# Shaping a minibinder for a phosphopantetheine-binding protein

Our target is a phosphopantetheine-binding protein from Actinomycetes.

Target sequence: MSTQQQSALSKEEISQRVAAIWTDVLGPGSDRPGATFFDLNGQSIAAVQVAAAVEEQLGLTLDIGDLFEDPDLETLTHVVLALSGGSAD

Starting minibinder: SEAARRLRKKITFLINYAEQLAEMNGVKADEEIRRFRRRLERAETAREFREALEMVMDFMEREGLPEPEGDERVRLRFERQILEAIEELARQ

The two are predicted to dock like this:
């Protein structure tokens, strides 16, 4: 049996939720590879909105300082997965 | 110093948030926002950074600007992080 997966949302579901939040806040096409938060004209309110949505939808506390590091979607997804403990897969 | 540069970036982020929140609520705050930016640019000591931060926080409190649900909790956490960084600067 897999103890590391018994209480966590699936990696796939978390990734889908993060992508949906990102696209909802930053707009259509924002999930293209390599597009970073600031490249997509992310602003202070967008960073707060992403963090708030992650917290509300996934119950995870995302530090908005991580968005200040100018991630792309893939990078942010790995950060959120690490917060969830779902990176064991 | 590097600590001062990082503080300036964090408080600039909060000023930008306050500006965007005012715009969303139809509040004209251009002169106040420019004053906050000038005060922050001149800040060098922990006391001066605290005063700059307090100007922005007082503005948001005074105007009572509605925030999207969940945003307040995230913003307050960030403000606490700024205050902690200011206190760390004061000990150096």

Every structure and outcome you will meet here is computed rather than measured.

## I11L

We begin with I11L, in the binder's first helix. This mutant is predicted to bind better than the starting design, so it becomes the running best. Neither isoleucine nor leucine keeps steady contact with the target, so the contacts don't explain the gain. Leucine generally suits a helix better, and perhaps it steadies this one.

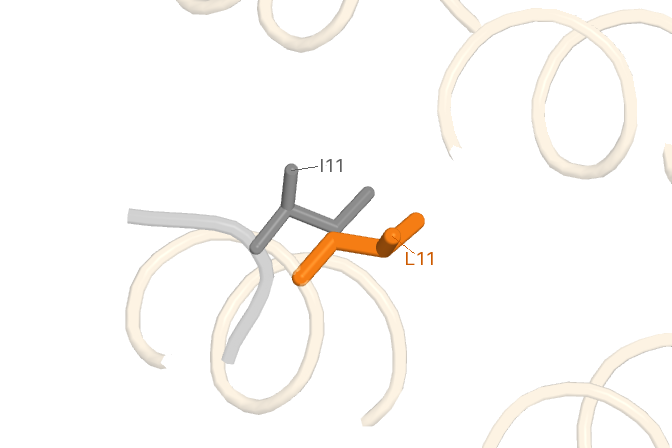
I11L, with no target residue near enough to draw; close-ups show old side chains in gray, new ones in orange and target residues in blue. These views use one predicted model apiece and draw its polar contacts as dashes; the text goes by what most predictions agree on, which may be fewer bonds.

## L21I and R77Y

Next we pair L21I, in helix 1, with R77Y, in helix 4. Predicted affinity decreases sharply, and we keep neither. In the running best, Leu21 rests against the target's Ile45, while Arg77 forms a salt bridge with the target's Glu55 and lies against its Thr61. The mutant cannot be placed reliably on the target. Tyrosine cannot supply that salt bridge, which is a plausible cause, but the reshaped side chain at position 21 may share the blame.

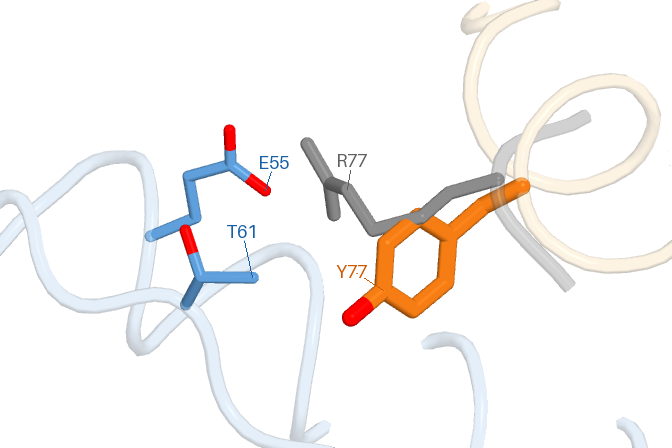
R77Y laid onto the earlier design's pose, with the target's Glu55 and Thr61.

## D71F and V74Y

D71F and V74Y put aromatic rings into helix 4. The modelled interface deteriorates severely, and the running best stands. Before the change, the binder's Asp71 touches the target's Val48, and its Val74 sits on a small hydrophobic patch formed by the target's Val48, Ala51 and Ala52. Afterward we have no trustworthy arrangement to inspect. The rings may be too bulky for this close approach, though we can't separate their effects.

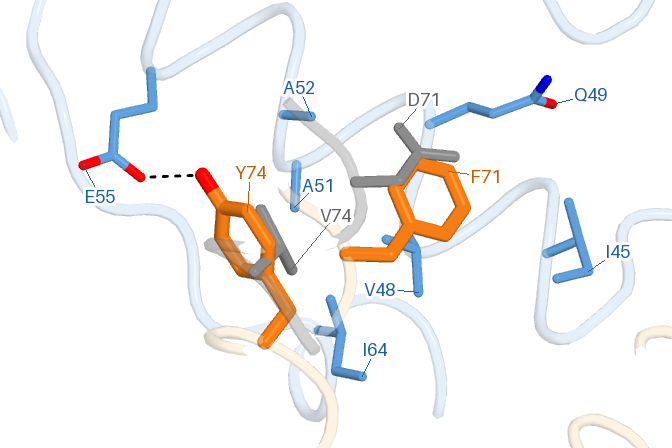
V74Y and D71F, with target residues including Val48, Gln49, Ala51 and Ala52.

## Q20E and F78L

Now take Q20E in helix 1 together with F78L in helix 4. This mutant is predicted to bind far worse and is set aside. The binder's Gln20 hydrogen-bonds to the target's Gln43 and to the backbone of its Ser44 and Ile45. Glu20 keeps the backbone bonds but loses the bond to Gln43. Meanwhile, Phe78 reaches the target's Ile64 and Phe68, whereas the smaller Leu78 reaches only Ile64. From this mutant alone, either loss could be responsible.

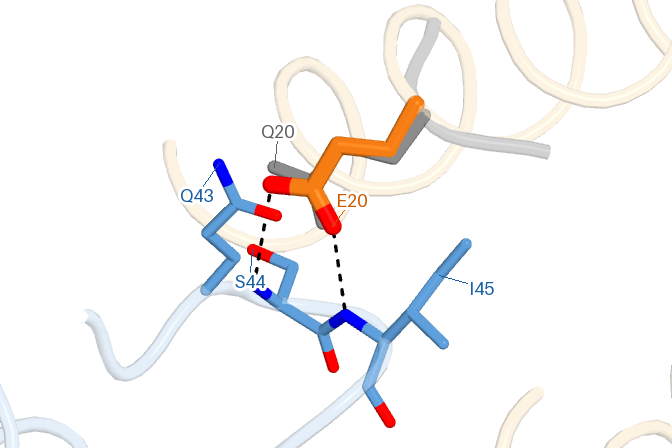
Q20E, with the target's Gln43, Ser44 and Ile45.

## R38E and D71E

Here we introduce glutamates, through R38E in helix 2 and D71E in helix 4. The pair is predicted to boost binding, and both join I11L in the running best. Binder position 38 has no lasting contact with the target in either form. At position 71, the longer glutamate keeps the negative charge and the contact with the target's Val48, and extends to its Gln49. That reach may help, but so might the charge reversal at position 38.

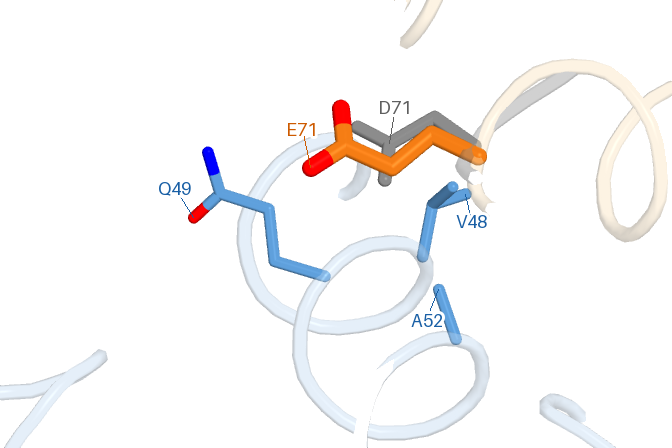
D71E, with the target's Val48, Gln49 and Ala52.

## K28P and M57A

What about K28P, in a loop, with M57A, in helix 3? Predicted affinity is essentially unchanged, so neither is carried forward. Proline restricts the backbone and alanine removes most of a side chain, yet neither position engages the target before or after. The binder seems to tolerate the pair.

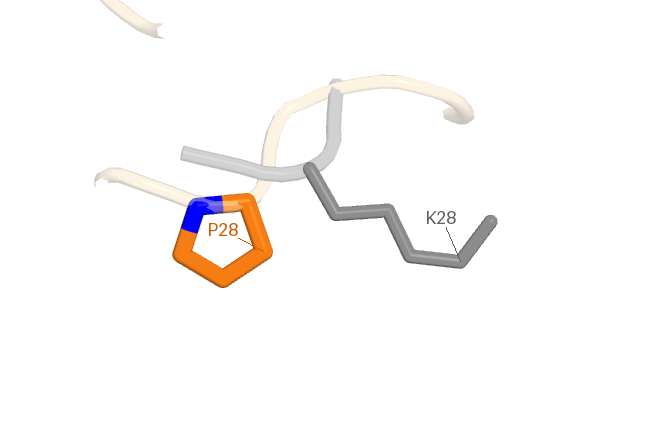
K28P, with no target residue close enough to show.

## Q20E and E72R

Q20E returns, this time with E72R in helix 4. The modelled interface improves, and both mutations enter the running best. Once again Glu20 gives up the hydrogen bond to the target's Gln43, while staying against that residue and bonding to the backbone of Ser44 and Ile45. Those target residues begin a helix, where exposed backbone NH groups often welcome a negative charge.

That could favor glutamate, although we can't divide the credit with the binder's Arg72, which has no steady target partner. Looking back, F78L becomes the likelier cause of the earlier setback with Q20E.

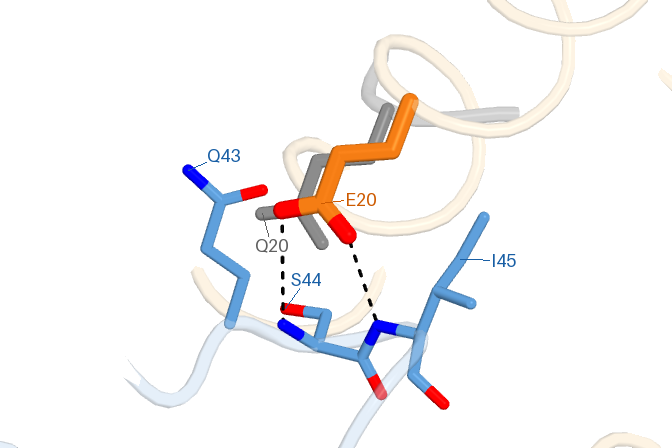
Q20E beside the target's Gln43, Ser44 and Ile45.

## E71H and F78M

We stay in helix 4 for E71H and F78M. Together they are predicted to diminish binding greatly, and both are dropped. His71 touches the target's Val48 and Gln49 just as Glu71 does. Met78 keeps the target's Ile64 and even adds its Phe68, which Phe78 doesn't reach in the current running best. So lost contacts aren't the explanation. The missing charge at 71, the missing rigid ring at 78, or both may matter.

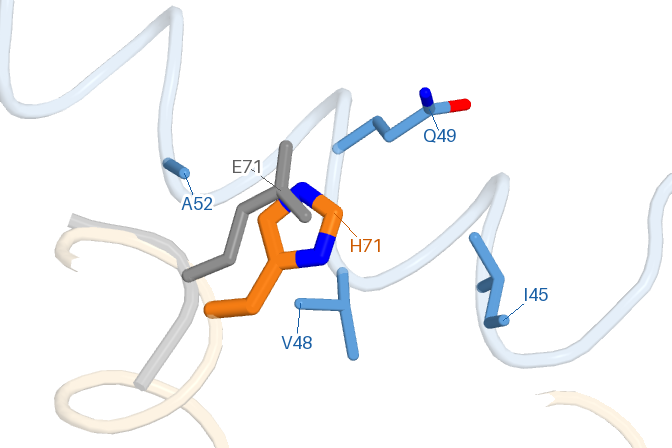
E71H, with the target's Ile45, Val48, Gln49 and Ala52.

## D58A and E71D

This mutant combines D58A in helix 3 with E71D, restoring the original aspartate. It is predicted to bind about as well as the running best, which we retain. Binder position 58 makes no steady target contact, and Asp71 holds on to the target's Val48 while letting go of Gln49. Unless D58A masks a loss, reaching Gln49 seems to count for little, and either acid will serve.

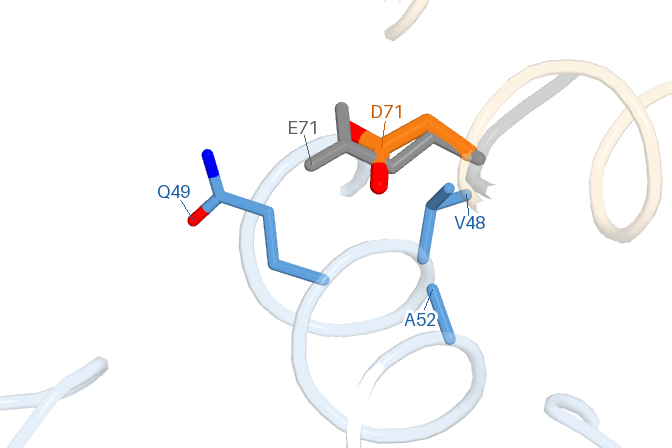
E71D, with the target's Val48, Gln49 and Ala52.

## E71K

Now we reverse that charge with E71K alone. Predicted affinity decreases steeply, so Glu71 stays. Notice that lysine meets the same target residues, Val48 and Gln49, and neither is charged. The contacts therefore offer no explanation. Still, this single mutation shows that position 71 is sensitive, and a preference for negative charge is a reasonable inference.

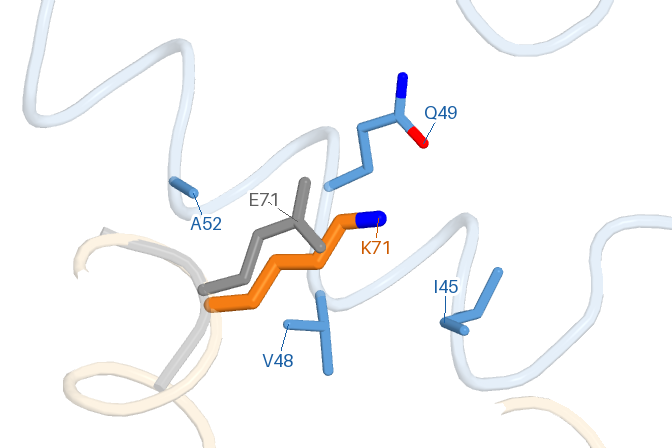
E71K, with the target's Ile45, Val48, Gln49 and Ala52.

## E2M

E2M takes us to the beginning of helix 1. The modelled interface holds level, and the mutation is not adopted. Neither glutamate nor methionine stays in touch with the target here, which may be why exchanging a charge for a hydrophobic side chain matters so little.

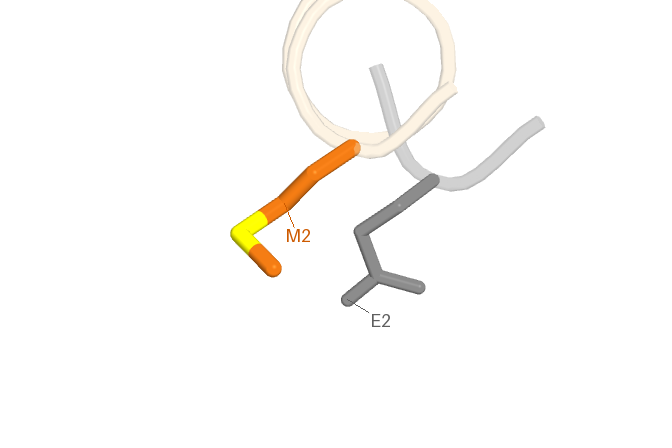
E2M, with no target residue within drawing distance.

## E71L

Suppose we make position 71 hydrophobic, with E71L. The mutant is predicted to bind worse, and we keep glutamate. Leucine preserves the contacts with the target's Val48 and Gln49 and adds Ile45, so touching more of the target is no guarantee of a gain. The penalty is smaller than lysine's, which fits the idea that removing the negative charge hurts and reversing it hurts more.

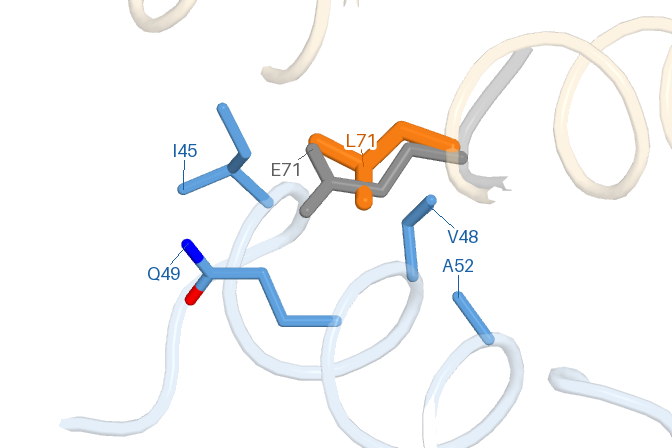
E71L, with the target's Ile45, Val48, Gln49 and Ala52.

## M60L

M60L exchanges one hydrophobic residue for another in helix 3. Predicted binding hardly moves, and the running best remains. Position 60 has no regular target partner with either side chain. Elsewhere, the binder's Leu21 comes into contact with the target's Ile45, perhaps through a small shift in packing, but with no evident benefit.

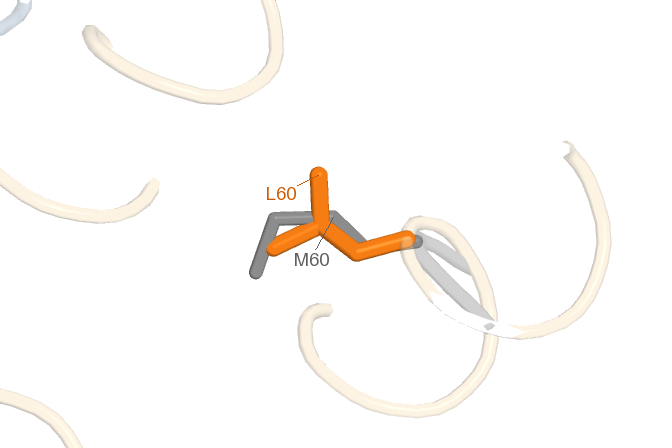
M60L, with no target residue near enough to appear.

## N25H

With N25H we place a histidine toward the end of helix 1. There is no appreciable change in predicted affinity, so Asn25 stays. Both side chains lack a persistent contact with the target, and the larger ring apparently finds nothing useful to do.

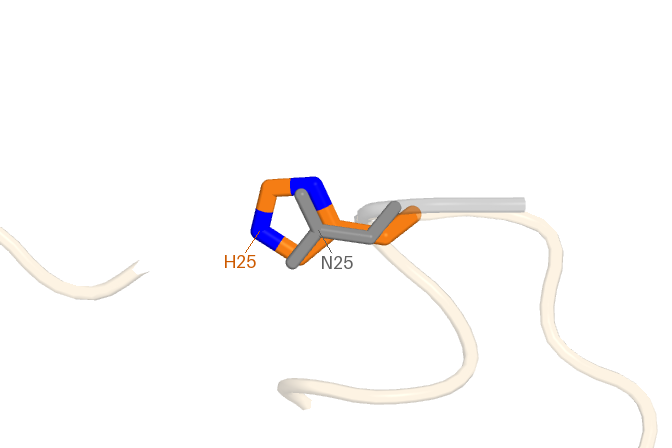
N25H, with no target residue close enough to draw.

## E71I and F78V

E71I and F78V bring beta-branched side chains into helix 4. The modelled interface deteriorates drastically, and neither is kept. Ile71 still meets the target's Val48 and Gln49, and Val78 still meets its Ile64, so the partners alone tell us little. Losing the acid probably costs something, as it seems to with leucine. Valine also offers much less surface than phenylalanine, and beta branching may unsettle the helix.

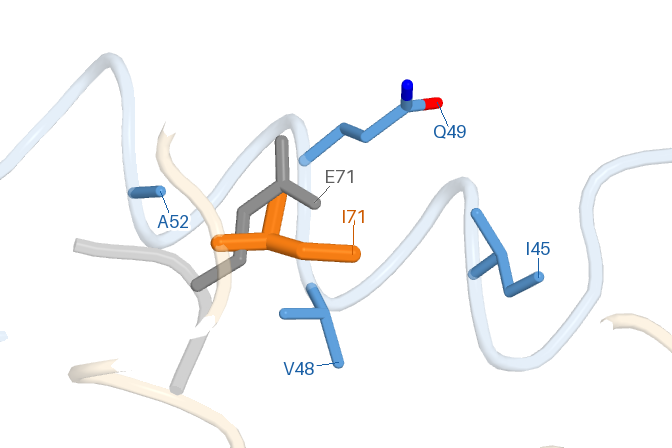
E71I, with the target's Ile45, Val48, Gln49 and Ala52.

## F13L

F13L removes an aromatic ring from helix 1. This mutant is predicted to bind much like the running best, which keeps Phe13. Leucine preserves the backbone hydrogen bond to the target's Ser44 and the contact with its Phe68, though it no longer nestles against Ser44. A fairly large hydrophobic side chain appears sufficient here.

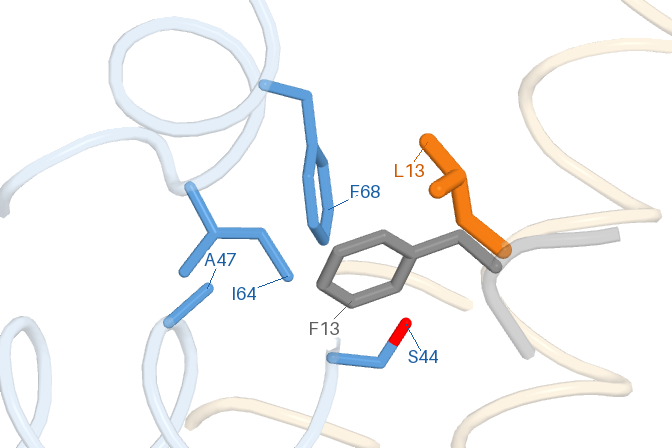
F13L, with the target's Ser44, Ala47, Ile64 and Phe68.

## E19R and Q81K

E19R in helix 1 and Q81K in helix 4 both make the binder more positive. Predicted affinity stays about the same, and neither is carried forward. Arg19 just grazes the target's Gln43, where Glu19 has no steady contact. Gln81 only brushes the target's Asp63, while Lys81 settles against it and forms a salt bridge. Such a bridge may barely repay the cost of shedding water, although the pair doesn't isolate its effect.

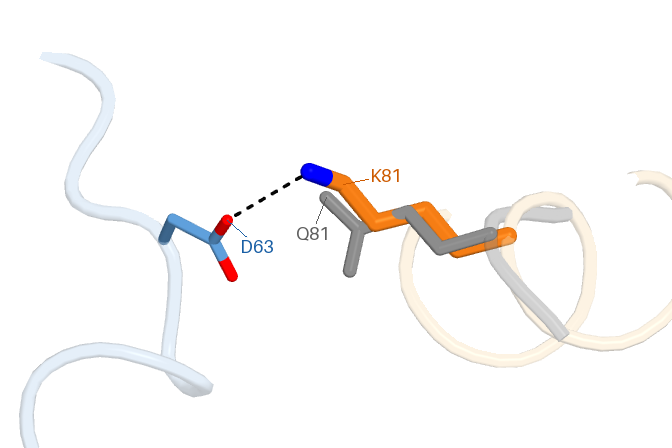
Q81K, with the target's Asp63.

## The design with I11L, Q20E, R38E, D71E and E72R

The overall best carries these five mutations. It is predicted to bind far better than the starting design, and its interface is modelled with confidence.

Final sequence: SEAARRLRKKLTFLINYAEELAEMNGVKADEEIRRFRERLERAETAREFREALEMVMDFMEREGLPEPEGERRVRLRFERQILEAIEELARQ

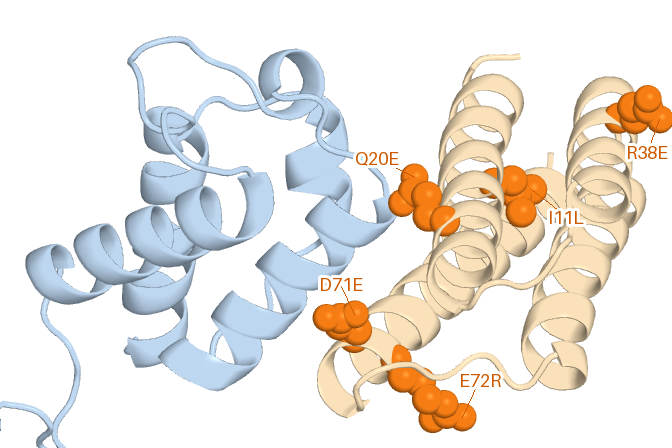
The whole final complex, with the target in pale blue, the binder in pale orange and side chains that differ from the start as orange spheres.

## What this target wants from a binder

The predictions favor an interface carried by binder helices 1 and 4. On helix 1, position 13 takes phenylalanine or leucine against the target's Phe68. Tyr17 covers the target's Ser44, Ile45 and Val48, and Met24 also meets Ile45, though neither binder residue is varied here. Position 20 suits a hydrogen-bond acceptor facing the target's Ser44 and Ile45 backbone, with glutamate in the best design.

On helix 4, the clearest predicted preference is for an acid at position 71, where leucine is worse and lysine far worse. The predictions also favor keeping compact Val74 on the target's Val48, Ala51 and Ala52, positive Arg77 opposite its Glu55, and aromatic Phe78 against its Ile64. Tyrosine at 74 or 77, and leucine, methionine or valine at 78, look best avoided, although that evidence comes entirely from paired mutations.

So the predictions favor preserving the charge and shape of these side chains over simply adding contacts. They also reward attention beyond the interface, where a change as modest as I11L increases predicted affinity.